The starting design was a 63-residue helical minibinder that lay across strands and neighbouring loops of its target, a gene transfer agent protein from Sphingomonas. All structures here were computer models, and the effects on binding were predicted from them, not measured.

Target sequence: MATSAKEAVEAAIYEALSSSVTVARVYQDVPEDAPYPLVIIGDMSSARLPGKEPSRDRIVTVHIITLVEASERAPLLALLAQVDAALDGETLHQPGWTIVGAFENDDAVLGDDGDYSGVSIFSFVALEG

Starting design: SIERLARRARRLLEEHPEIGREFRERYPDKFEERDPLTFFIYFLRFYADSPPEVREFIRERLR

At the binder's N terminus, Ser1 made a backbone hydrogen bond with the target, while helix 1 presented Ile2, Leu5 and a salt bridge from Arg4 to target Asp88. Helix 3 laid Leu37, Phe40, Ile41, Leu44 and Tyr47 against a largely nonpolar surface, and its Arg45 paired with target Asp57. In helix 4, Arg59 rested on target Thr91. Each step made one replacement in the incumbent, the best design so far, and was compared with it.

## Step 1: Ile2

Isoleucine 2, which sat against target Ala102 and Val125, was changed to glutamine. The replacement was predicted to weaken binding. No reliable pose emerged, perhaps because a polar amide suited these nonpolar neighbours poorly.

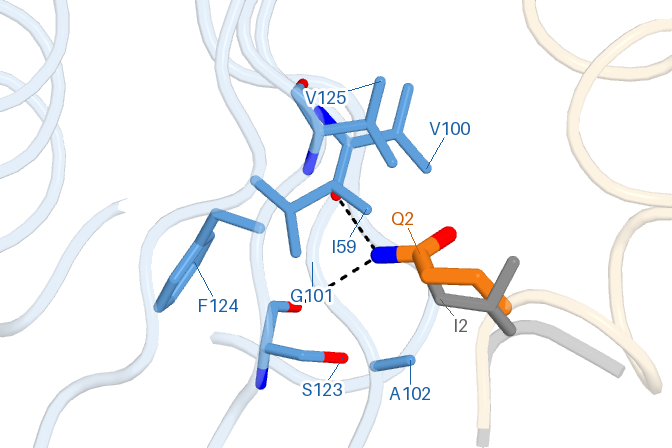
Isoleucine 2 to glutamine, with the old side chain in gray, the new one in orange and target residues, including Ala102 and Val125, in blue. Throughout, dashed lines are the polar contacts of just the one model drawn; only those that persist from model to model count as bonds in the text.

## Step 2: Phe40

Changing phenylalanine 40 to valine removed the helix 3 ring that lay on target Val100. The variant was a poorer predicted binder and could not be placed with confidence. Valine may have been too short to reach the strand.

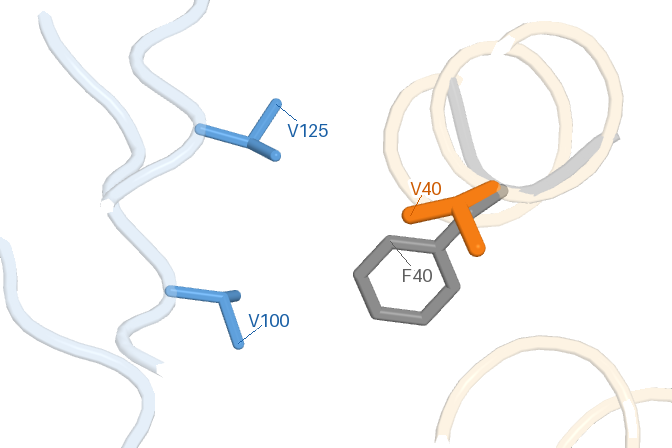
Phenylalanine 40 to valine, overlaid on the incumbent's pose beside target Val100 and Val125.

## Step 3: Ile2

Isoleucine 2 to asparagine again altered the contact with target Ala102 and Val125. It was predicted to be harmful, and the binder's placement was uncertain. With amides of both lengths disfavoured, the site appeared to prefer a hydrocarbon.

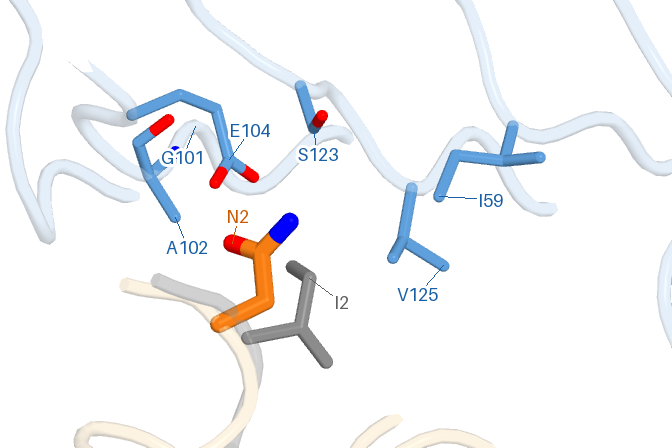
Isoleucine 2 to asparagine, overlaid on the incumbent's pose near target Ala102 and Val125.

## Step 4: Ser1

Serine 1, whose backbone was hydrogen-bonded to that of target Phe103, became phenylalanine. This design was predicted to bind more weakly and had no dependable pose. A backbone bond does not require serine, so that contact alone did not explain the loss.

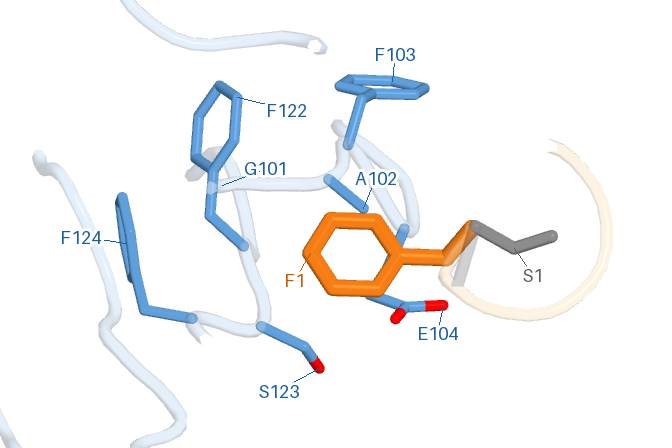
Serine 1 to phenylalanine, superimposed on the incumbent's pose near target Phe103 and Glu104.

## Step 5: Leu5

In helix 1, leucine 5 to arginine replaced a side chain nestled against target Gly89 and Ala102. The change was predicted to be damaging. The model gave no trustworthy arrangement, possibly because a long, charged group was hard to bury against these small residues.

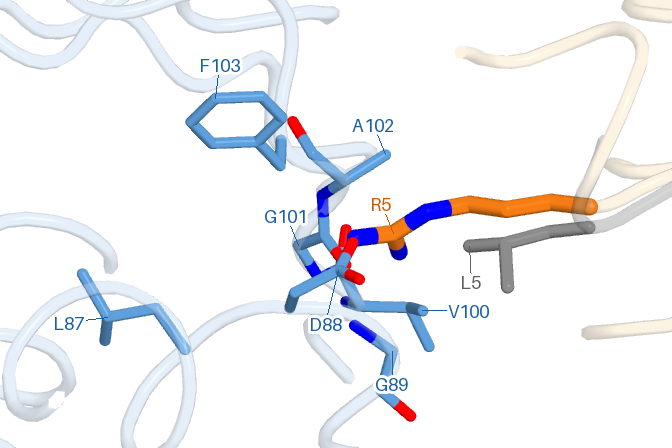
Leucine 5 to arginine, overlaid on the incumbent's pose by target Asp88, Gly89 and Ala102.

## Step 6: Phe40

Phenylalanine 40 to glutamine exchanged the ring on target Val100 for a flexible amide. Weaker binding was predicted, and the pose was unresolved. Like valine, glutamine probably could not supply the ring's broad nonpolar face.

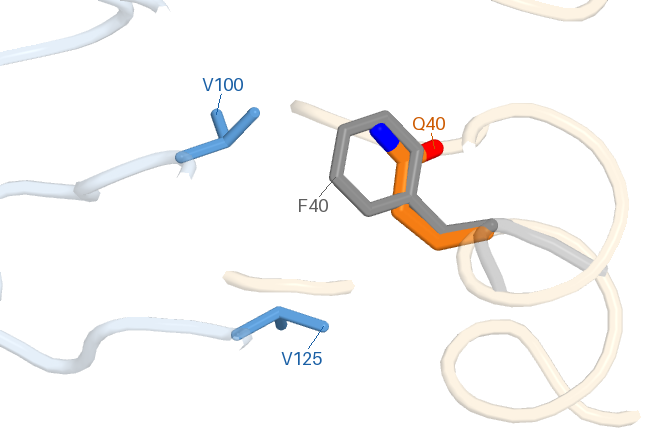
Phenylalanine 40 to glutamine, superimposed on the incumbent's pose with target Val100 and Val125.

## Step 7: Leu37

Leucine 37 of helix 3, which leaned on the target loop residues Leu49 and Pro50, was changed to tyrosine. The result was a poorer predicted binder with no convincing placement. A rigid, hydroxyl-bearing ring may have fitted the loop less well than leucine.

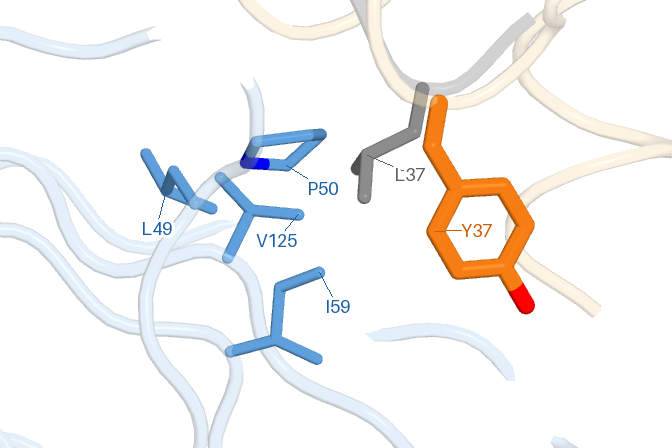
Leucine 37 to tyrosine, with target Leu49, Pro50 and Ile59.

## Step 8: Ile41

Isoleucine 41 to valine trimmed one carbon from a helix 3 side chain touching target Leu49. The variant was predicted to bind far more tightly and became the incumbent. Val41 still touched Leu49, so its contacts did not explain so large a gain. The smaller side chain may have let the helix settle more comfortably.

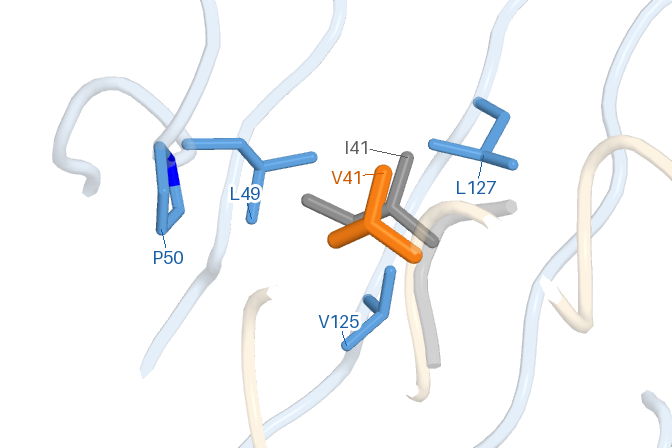
Isoleucine 41 to valine, with target Leu49, Pro50 and Leu127.

## Step 9: Leu44

In the Val41 design, leucine 44 covered target Val100 and Val125, and it was changed to histidine. This was predicted to weaken binding severely. No reliable pose was found, plausibly because a polar ring was costly to bury over the valines.

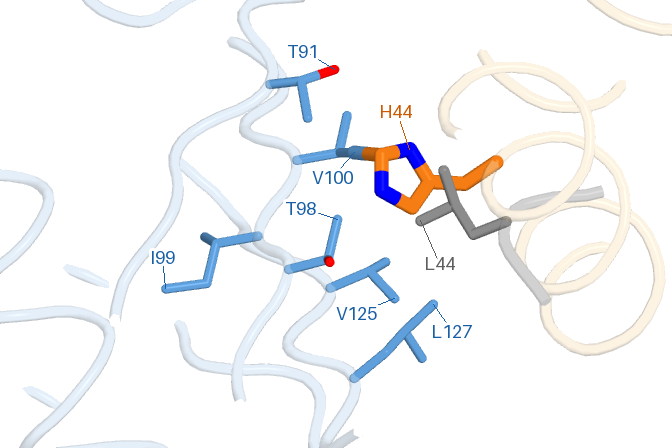
Leucine 44 to histidine, with target Val100, Val125 and Leu127.

## Step 10: Leu5

Leucine 5 to aspartate put an acid at the position facing target Gly89 and Ala102. It was predicted to be very harmful and left the pose in doubt. Since arginine had also lost, this site seemed to reject charge of either sign.

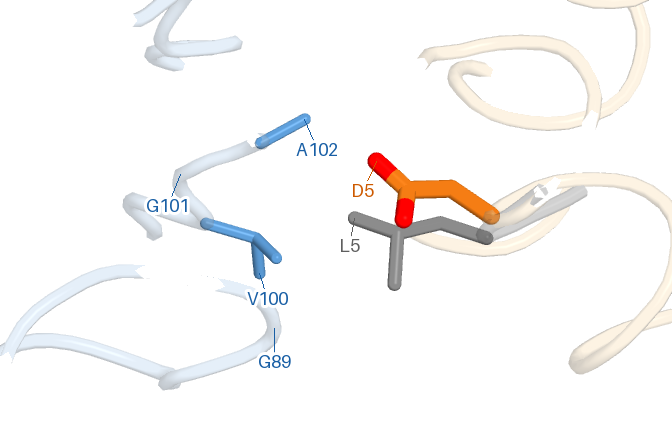
Leucine 5 to aspartate, overlaid on the incumbent's pose beside target Gly89 and Ala102.

## Step 11: Ala48

Alanine 48 in helix 3, which only grazed target Thr98, was changed to glutamine. The replacement was predicted to strengthen binding and was carried forward with Val41. Gln48 lay against target Thr98 and Leu127, and hydrogen-bonded to Thr98 and the backbone of Glu128 and Gly129. Its length and amide probably let it engage polar groups beyond alanine's reach.

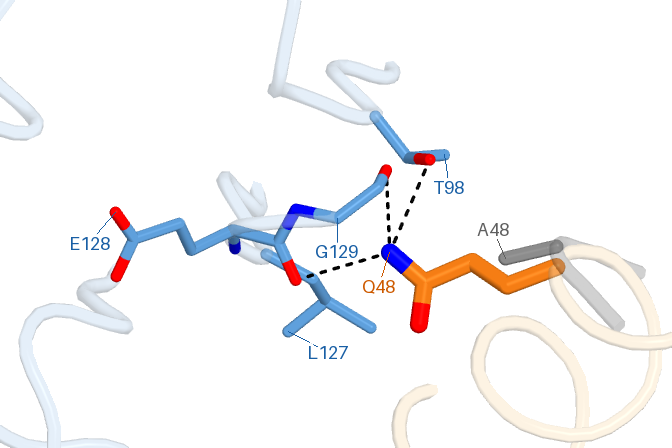
Alanine 48 to glutamine, with target Thr98, Leu127, Glu128 and Gly129.

## Step 12: Phe40

Phenylalanine 40 to tryptophan enlarged a ring that now touched both target Val100 and Val125. The variant was a much poorer predicted binder, without a credible pose. Smaller, polar and larger residues had all lost here, suggesting a nonpolar space closely matched to phenylalanine.

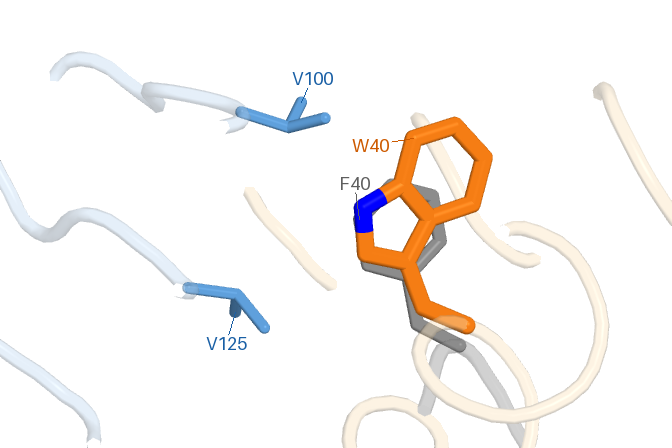
Phenylalanine 40 to tryptophan, with target Val100 and Val125.

## Step 13: Arg45

Arginine 45, which in the incumbent rested on target Leu127, was shortened to alanine. Binding was predicted to be much weaker, and the binder could not be positioned reliably. Uncovering Leu127 was a likely cause. Charge might also have mattered, although the starting salt bridge to target Asp57 was not seen in the incumbent.

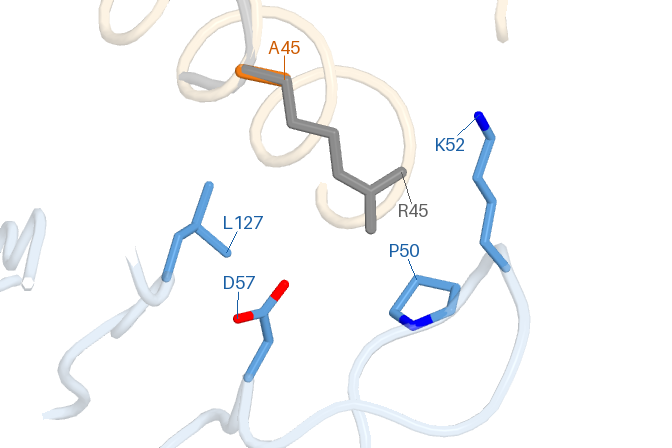
Arginine 45 to alanine, overlaid on the incumbent's pose near target Asp57 and Leu127.

## Step 14: Tyr42

Tyrosine 42 to phenylalanine removed the hydroxyl from a helix 3 residue that just brushed target Gly51. It was predicted to be harmless but no real improvement, so the incumbent kept tyrosine. Phe42 made no consistent target contact, suggesting that the hydroxyl contributed little.

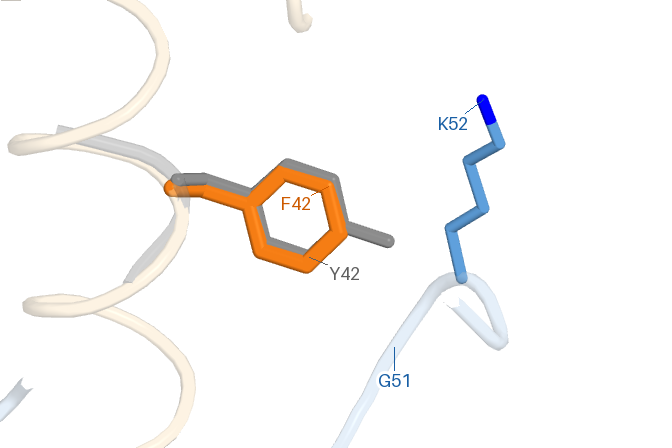
Tyrosine 42 to phenylalanine, with target Gly51 and Lys52.

## Step 15: Leu62

In helix 4, leucine 62 lightly touched target Gly89 and was changed to phenylalanine. This design was predicted to bind more weakly. The ring only skimmed target Gly89 and Val100, while binder Leu5, Arg59 and Arg63 lost their packing against target Gly89, Thr91 and Glu90, respectively. The added bulk apparently disturbed nearby contacts for little return.

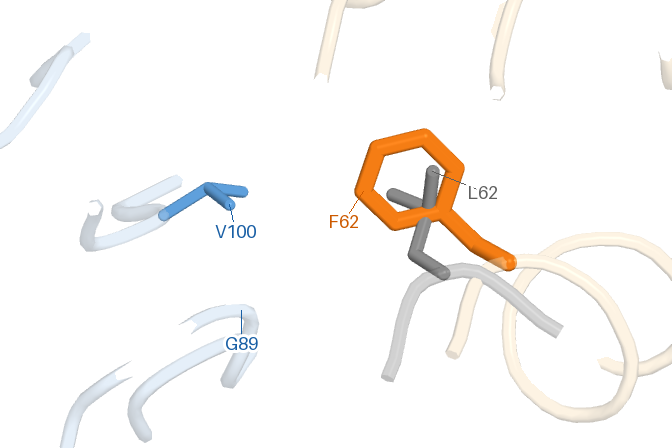
Leucine 62 to phenylalanine, with target Gly89 and Val100.

## Step 16: Leu37

Leucine 37 to alanine shortened a side chain that by now contacted target Leu49, Pro50 and Ile59. It was predicted to be highly damaging. Ala37 retained only a faint contact with Ile59. Binder Val41 gained target Leu127, but binder Ile2 and Leu5 lost their packing against target Ala102 and Gly89, respectively. Taken with tyrosine, this pointed to a need for a medium-sized aliphatic residue.

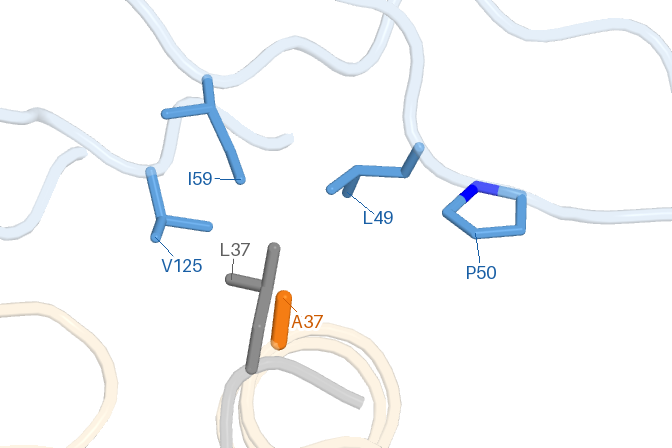
Leucine 37 to alanine, with target Leu49, Pro50 and Ile59.

## Step 17: Val41

Valine 41, still against target Leu49, was changed to tryptophan. The replacement was predicted to weaken binding. Trp41 lay instead on target Pro50 and Ile59, the binder shifted, and its Gln48 lost the hydrogen bond to the backbone of target Gly129. As valine had also beaten isoleucine, space here was probably limited.

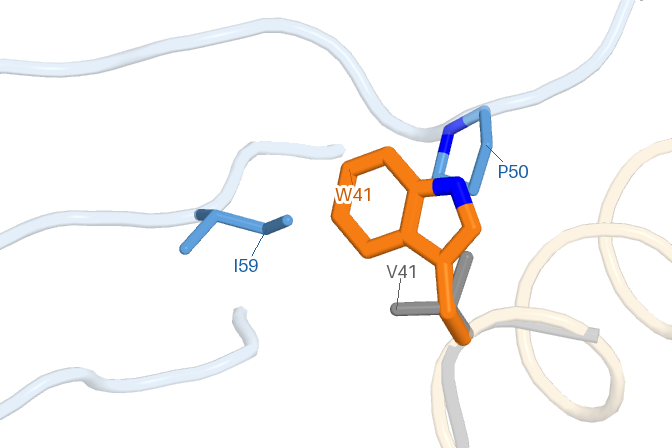
Valine 41 to tryptophan, with the incumbent overlaid on the new pose beside target Pro50 and Ile59.

## The best design

The best design came from step 11 and combined isoleucine 41 to valine with alanine 48 to glutamine. It had a confidently modelled interface and was predicted to bind far more tightly than the start.

Final design: SIERLARRARRLLEEHPEIGREFRERYPDKFEERDPLTFFVYFLRFYQDSPPEVREFIRERLR

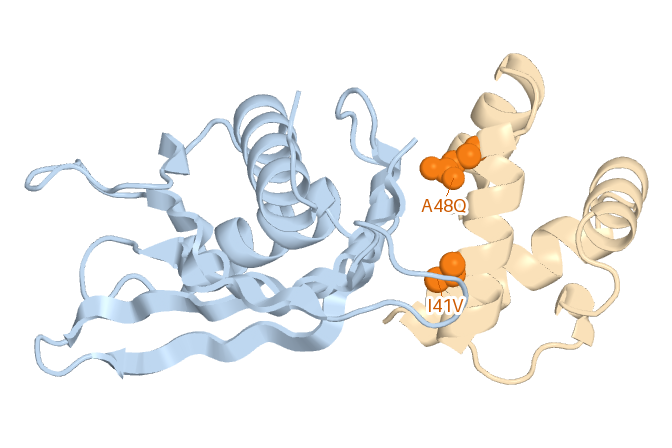
The final complex, with the target in pale blue, the binder in pale orange and the replaced side chains, Val41 and Gln48, as orange spheres.

## What the target wanted

The predictions favoured a closely fitted nonpolar face on binder helix 3. That meant leucine at 37 and a compact valine at 41 against the target's Leu49 region, with phenylalanine at 40 and leucine at 44 over target Val100 and Val125. At the edge of this patch, they favoured the long binder Arg45 across target Leu127, and binder Gln48 for hydrogen bonds to target Thr98 and the C-terminal backbone.

On binder helix 1, aliphatic Ile2 and Leu5 were preferred around target Ala102, alongside Ser1 and its backbone bond to target Phe103. Salt bridges from binder Arg4 and Arg63 to target Asp88 and Glu90 were present but untested.

The predictions argued against polar or charged replacements at binder positions 2, 5, 40 and 44, against shortening 37, 40 or 45, and against bulkier aromatic residues at 1, 37, 40, 41 and 62. Matching each side chain to its space appeared to matter more than adding nonpolar bulk.